Substitutions in a minibinder designed against UvsY

The target is UvsY, with the sequence: MNLEDLKEEAKKDLPILNHEHMEQESFKNQIIKPKWLEYKTNFEQLLIMRRSEHQKLYREKWEYYGGKSDAKVYAARPFDIKVLKNDLQMYIQSDDEILELQNKIAYYELIIKYIEGVVKSIDNRGWDIRHAQDWKKFEAGMI

The starting binder has the sequence: NNNDSENAAFEAVAKRFIEKFERSGSIGGIPDWDIEELLVLMVEQVKDPDLLARARAILAAVRERRRAKAQ

The two are predicted to dock like this:
């Protein structure tokens, strides 16, 4: 499920739709909050795996641009520029595979931040339901 | 030492991922294209033979599911 799919799911989860049965809207929070927290945990676990992938790829590129890879690697992907040690990080950081992986990591971080916002909105939803219940009690003369 | 700790952390997360998928057929909130990429990573890096066989089975199932949806 991409970010847009998560946004569409949030649009279904967050509104308070059944004003006649606020108790049902309150119970909905008990369903949706654990679901969104599980989504967060799933993406955090995937982020651990992507960061591990990045560490391994960075070491591979350090060897590659430093001329220290196996000869088979250079036979398949030639690189004959002598790169000074101080310049290695610039070559690695501009490497297309590194950039693509960094973008995947940034994408997961964006999704996690969005989910945190949804969780905060669920908490706010709980307060809104309570305020609506209090207003109904006031209108009925109960408070 | 760092490699061993890094691999152990990776395998622990991979095991949880595999178990979640086996239980539910999905990982909540995560699209099938991302699940496939991560399973490829697991197949390349997991050393435990049981987890490897399970990851390969899930990868095949996800690829079939994606192919069916593309039609």
């Amino acid at each position: 499920m991409n970010l847009e799919d998560l946004k569409e799911e949030a649009k279904k989860d967050l509104p308070i739709l059944n004003h006649e049965h606020m108790e049902q809207e309150s119970f909905k929070n008990q369903i949706i909050k654990p679901k969104w927290l599980e989504y967060k945990t799933n993406f955090e676990q995937l982020l651990i795996m992507r960061r591990s992938e990045h560490q391994k790829l960075y070491r591979e590129k350090w060897e590659y641009y430093g001329g220290k890879s196996d000869a088979k690697v250079y036979a398949a992907r030639p690189f004959d520029i002598k790169v000074l040690k101080n310049d290695l990080q610039m070559y690695i950081q501009s490497d297309d595979e590194i950039l693509e992986l960094q973008n995947k990591i940034a994408y997961y971080e964006l999704i996690i931040k969005y989910i945190e916002g949804v969780v905060k909105s669920i908490d706010n939803r709980g307060w809104d339901i309570r305020h609506a219940q209090d207003w109904k009690k006031f209108e009925a003369g109960m408070i | 030492n760092n490699n061993d700790s890094e691999n152990a952390a990776f395998e622990a997360v991979a095991k949880r991922f595999i178990e979640k998928f086996e239980r539910s057929g999905s990982i909540g909130g995560i699209p099938d294209w991302d699940i496939e990429e991560l399973l490829v990573l697991m197949v390349e890096q997991v050393k435990d033979p049981d987890l490897l066989a399970r990851a390969r089975a899930i990868l095949a199932a996800v690829r079939e599911r994606r192919r069916a949806k593309a039609q």

All structures and binding effects described here are predicted by computation, and none has been measured.

In trial 1, the model output for the binder substitution E6N is essentially unaltered binding. Position 6, in helix 1, loses its negative charge, but neither version of the binder can be placed reliably on the target, so there are no contacts to compare. The starting design remains the baseline.

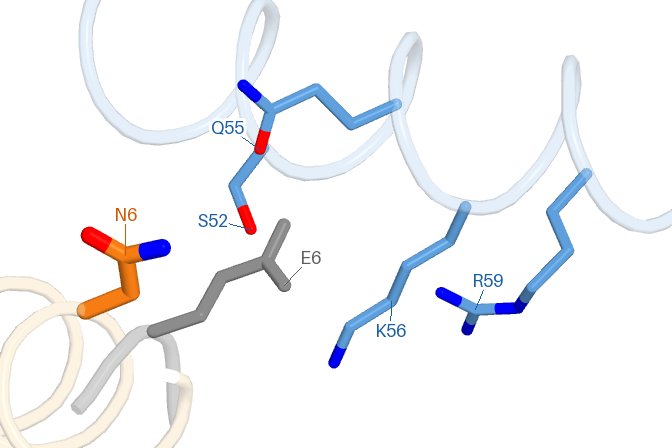
E6N near target S52, Q55, K56 and R59, with the old side chain in gray, the new one in orange and target residues in blue. Each close-up shows one of several predicted models, with close polar atoms joined by dashes; the discussion ignores those that don't recur across predictions.

Once L41I is introduced in trial 2, the binder is predicted to bind more loosely. Isoleucine branches closer to the backbone than leucine and may suit helix 2 less well, but without a dependable binding mode the cause stays open. L41 is retained.

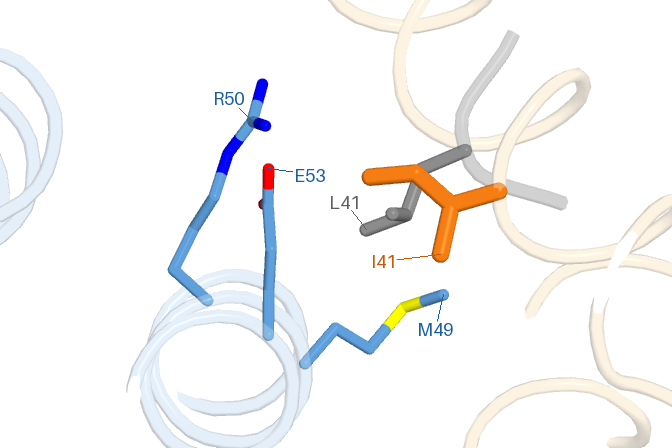
L41I with target M49, R50 and E53.

In trial 3, G28A is expected to strengthen the complex. The binder now takes up a well-defined position, in which loop residue A28 rests against target E38 and Y39 and forms a backbone hydrogen bond to target N42. The added methyl group plausibly supplies packing surface while restraining a loop that glycine leaves flexible. This variant becomes the baseline.

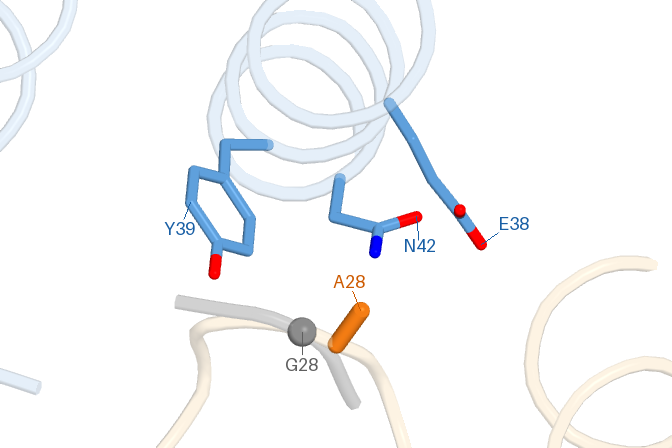
G28A with target E38, Y39 and N42.

Trial 4 changes the binder by E6R, I30E and P31Y, and what follows is a large predicted impairment. In the baseline, E6 forms a salt bridge with target R59, loop residue I30 packs against target N42, F43 and L46, and P31 grazes target M1. The variant has no reliable placement. A carboxylate on the largely nonpolar patch beneath position 30 is a likely cost, although the charge reversal and the bulky tyrosine may contribute. None of these substitutions is kept.

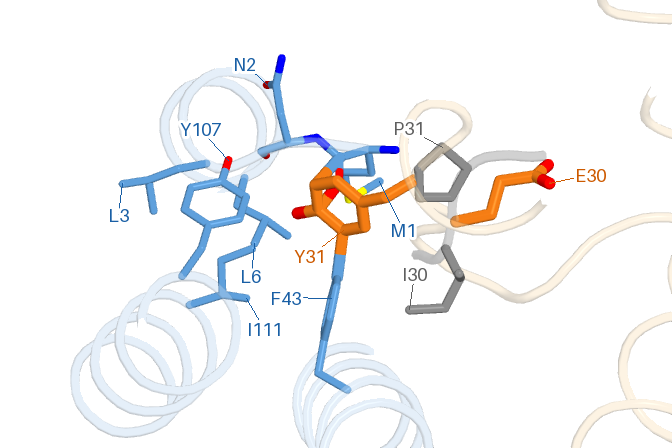
I30E and P31Y with target M1, N2, L3, L6, F43, Y107 and I111.

For E37H, in trial 5, the model gives severely impaired binding. E37, in helix 2, forms salt bridges with target R50 and K104, whereas with histidine the binding mode becomes uncertain. A mostly neutral ring cannot replace those charge pairs, which suggests that this basic patch favors an acidic partner. E37 stays.

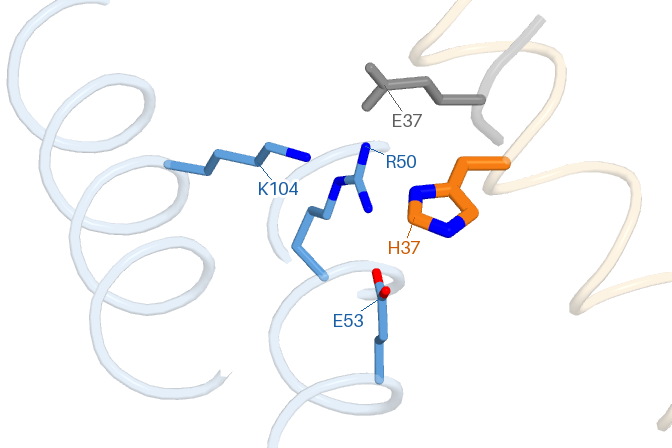
E37H with target R50, E53 and K104.

With E6G in trial 6, the binder is predicted to bind much as before. The salt bridge to target R59 disappears, and glycine makes no persistent contact in its place. That charge pair therefore seems to add little, and its loss alone is unlikely to explain trial 4. The baseline is unchanged.

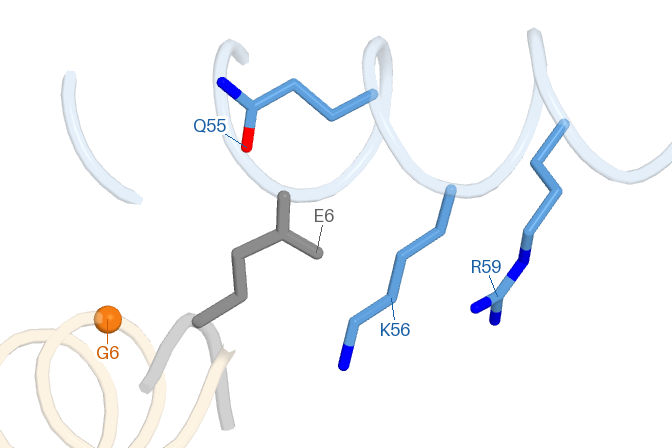
E6G with target Q55, K56 and R59.

In trial 7, N3A, V13I and K20R are together expected to weaken the complex greatly. All lie in helix 1, where N3 hydrogen-bonds to target R59, V13 nestles against target Q45, I48 and M49, and K20 hydrogen-bonds to target N42 and Q45. The variant cannot be positioned with confidence. Alanine removes a polar group, and the larger isoleucine and arginine may crowd their sites, but these effects cannot be separated. The set is discarded.

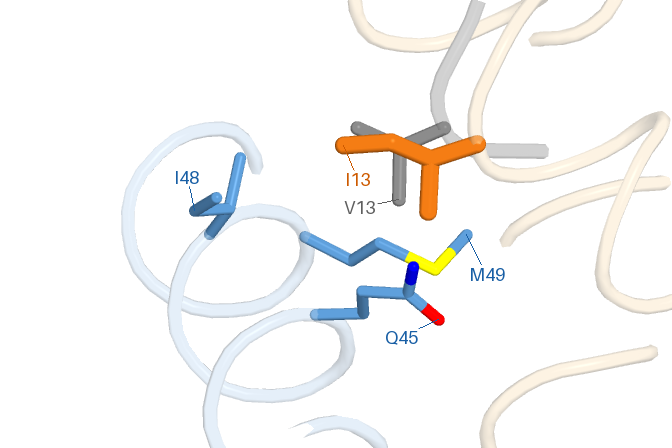
V13I with target Q45, I48 and M49.

Trial 8 alters the binder by I27T, and the computed result is impaired binding. Loop residue I27 lies against target N42, while the threonine variant has no well-defined placement. A smaller, more polar side chain probably supports the loop less well at this spot. I27 is retained.

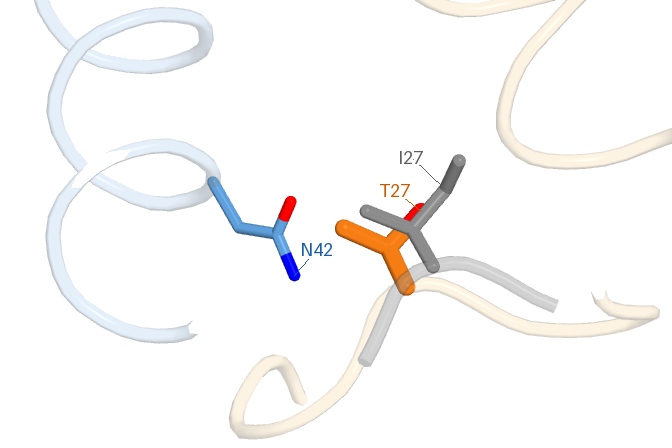
I27T with target N42.

The model output for L38A, in trial 9, is greatly improved binding. In helix 2, L38 packs against target L46, M49 and R50, which alanine only brushes. Reduced contact does not itself explain the gain. One possibility is that leucine is too bulky here, and that the small, helix-favoring alanine lets the surrounding interface settle. L38A joins the baseline.

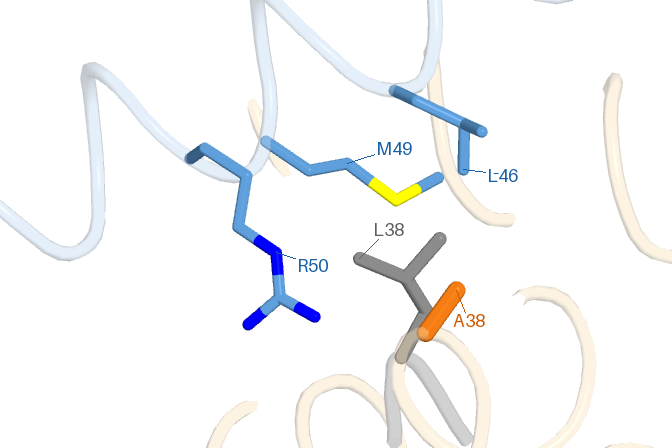
L38A with target L46, M49 and R50.

Once I27M, A28S and E37R are made in trial 10, the binder is predicted to bind far more loosely. M27 still touches target N42, and S28 keeps the backbone hydrogen bond and the contact with target Y39 but loses target E38. R37 gives up the salt bridges to target R50 and K104, pairing with target E53 while lying against the like-charged R50. Repulsion is a plausible cause, consistent with the preference for an acid suggested by trial 5, though it is not isolated here. New contacts from binder F10 and binder Q45 to target S52 do not compensate, and the baseline stands.

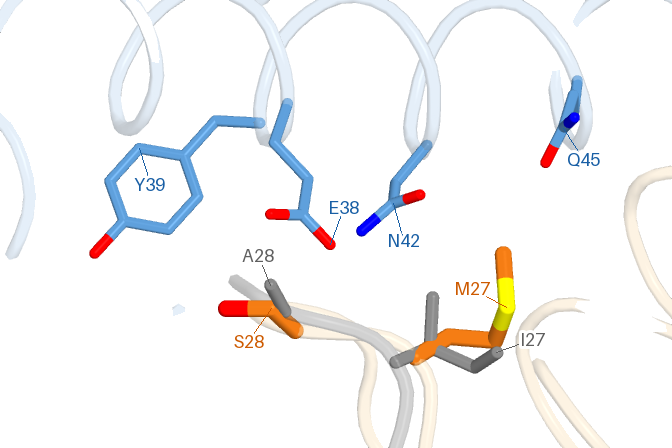
A28S and I27M with target E38, Y39, N42 and Q45.

In trial 11, E6N, N7D and D34T are expected to strengthen the complex. Binder position 6 goes from skimming target Q55 to hydrogen-bonding with it, and its helix 1 neighbor at position 7 exchanges a hydrogen bond to target K56 for a salt bridge. In helix 2, T34 keeps the packing against target Y108 but not the hydrogen bond that D34 makes to it. Elsewhere, binder E37 trades its salt bridge with target R50 for a backbone hydrogen bond, and binder Q45 leaves target K56. The new charge pair may help, but no single substitution can be credited. All three are carried forward.

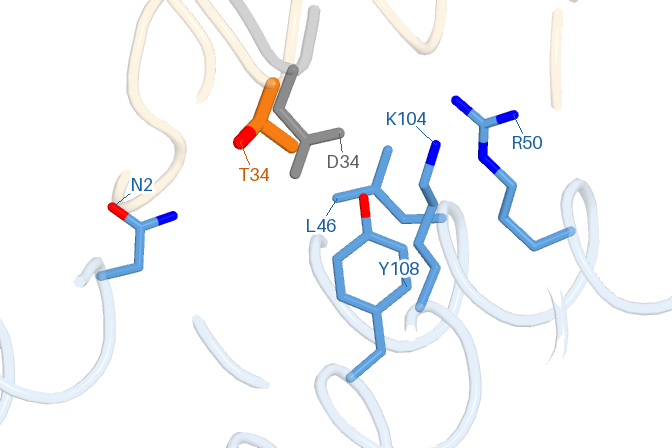
D34T with target N2, L46, R50, K104 and Y108.

Trial 12 changes the binder by F17H, A28R and E37K, and a severe impairment follows in the model. In the baseline, F17 of helix 1 covers target L46 and M49, A28 fits against target E38 and Y39, and E37 pairs with target K104. No trustworthy arrangement emerges for the variant. Each substitution could be harmful: histidine brings polarity to a nonpolar patch, arginine adds bulk at a small residue's site, and lysine puts positive charge beside basic residues. None is retained.

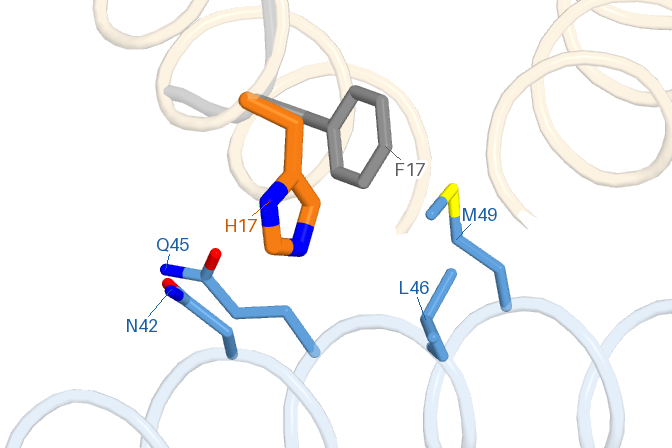
F17H, with the variant overlaid on the earlier design's pose, beside target N42, Q45, L46 and M49.

For N3S, N6D and F10Y, in trial 13, the model returns impaired binding. Along helix 1, S3 loses a glancing contact with target R59, and D6 only grazes that arginine while giving up the hydrogen bond to target Q55. Y10 stays on target M49, as phenylalanine does, and adds packing and a hydrogen bond to target E53. Binder Q45 also reaches target E53, but binder E37 loses its backbone hydrogen bond to target R50, and binder L41 separates from target M49. The new contacts apparently do not repay those lost, and the baseline is kept.

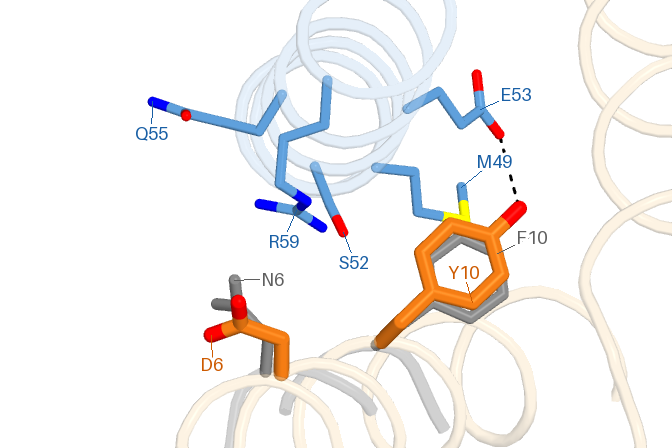
F10Y and N6D with target M49, S52, E53, Q55 and R59.

With P31A in trial 14, the binder is predicted to hold the target about as before. The loop proline has no lasting contact, and alanine only just reaches target M1, suggesting a peripheral position. P31 remains.

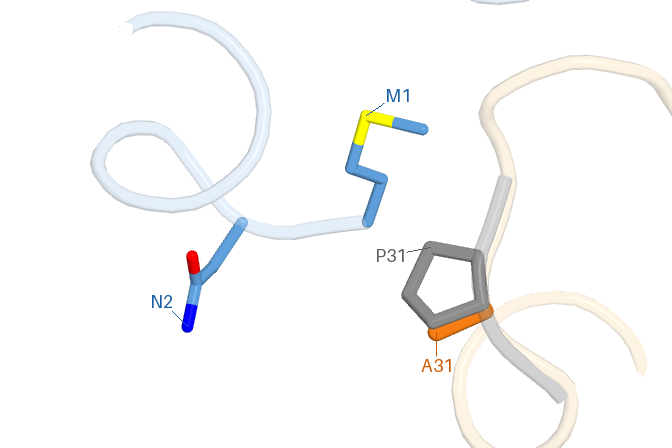
P31A with target M1 and N2.

In trial 15, I30V is expected to strengthen the complex. The shorter loop side chain keeps its packing against target F43 and L46 and releases target N42, while binder T34 gains a hydrogen bond to target N2. Valine may fit the patch more comfortably while preserving the nonpolar character that glutamate lacks in trial 4. I30V enters the baseline.

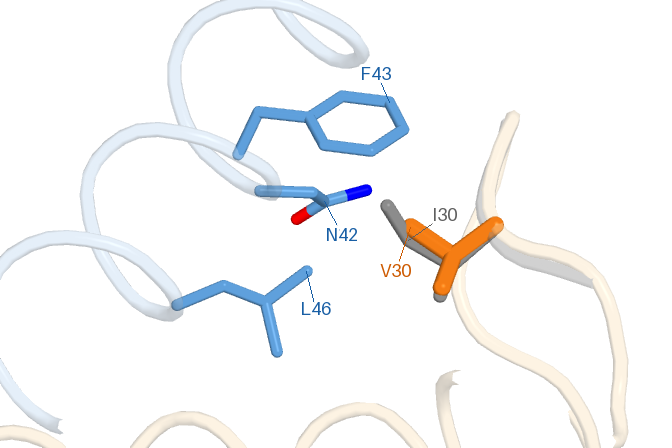
I30V with target N42, F43 and L46.

Trial 16 modifies the binder by N2P, A9L and I58A, and the predicted consequence is enhanced binding. None of the replaced residues touches the target consistently. P2, in the N-terminal loop, now rests on target R59, and L9, in helix 1, reaches target I48, whereas A58 in helix 3 still makes no stable contact. Hydrogen bonds from binder N3 to target R59 and from binder N6 to target Q55 are lost. Added nonpolar packing may outweigh these losses, though the individual contributions are unresolved. All three substitutions are kept.

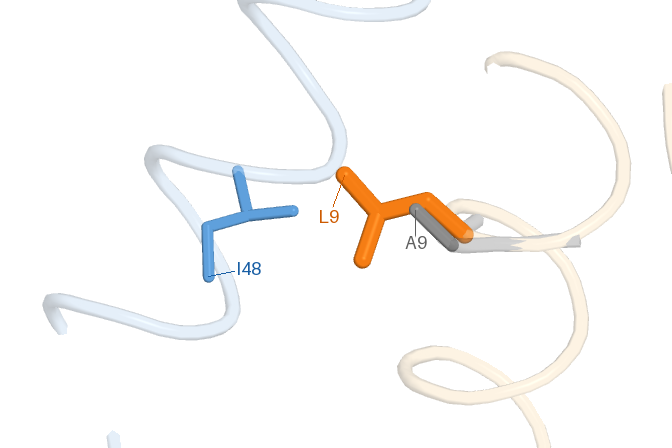
A9L with target I48.

The best design overall carries N2P, E6N, N7D, A9L, G28A, I30V, D34T, L38A and I58A. It has a confidently modelled interface and is predicted to bind far better than the starting design.

Its sequence is: NPNDSNDALFEAVAKRFIEKFERSGSIAGVPDWTIEEALVLMVEQVKDPDLLARARAALAAVRERRRAKAQ

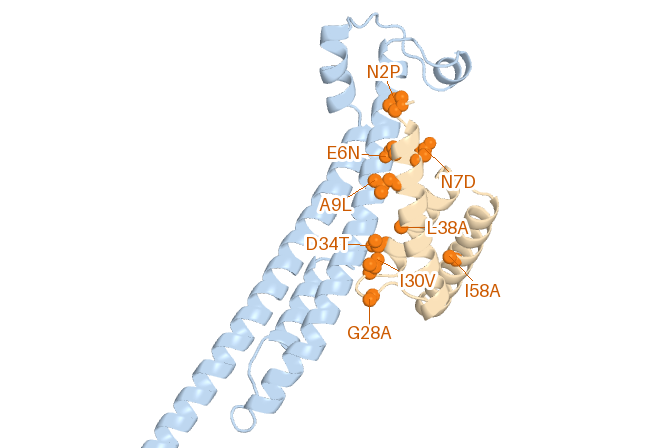
The final complex, with the target in pale blue, the binder in pale orange and side chains that differ from the start as orange spheres.

Taken together, the predictions favor a binder that covers target F43, L46, I48 and M49 with nonpolar side chains of suitable size. Binder L9, F10, V13, F17, V30, L41 and M42 provide this cover, with T34 against target L46 and Y108 and P2 against target R59. More bulk is not always better: single substitutions favor alanine over leucine at binder position 38 and valine over isoleucine at position 30. In the binder loop near target Y39 and N42, they favor alanine over glycine at position 28 and isoleucine over threonine at position 27.

Around this core, the modelled interface pairs binder D7 with target K56, binder N6 with target S52, and binder K20 with target N42 and Q45. Glutamate is favored at binder position 37, near target R50 and K104, although in the final model it keeps only a backbone hydrogen bond to R50. The predictions argue against histidine there and, less directly because they come from combined substitutions, against positive charge at position 37, charge at position 30, a bulky residue at position 28 and a polar ring at position 17.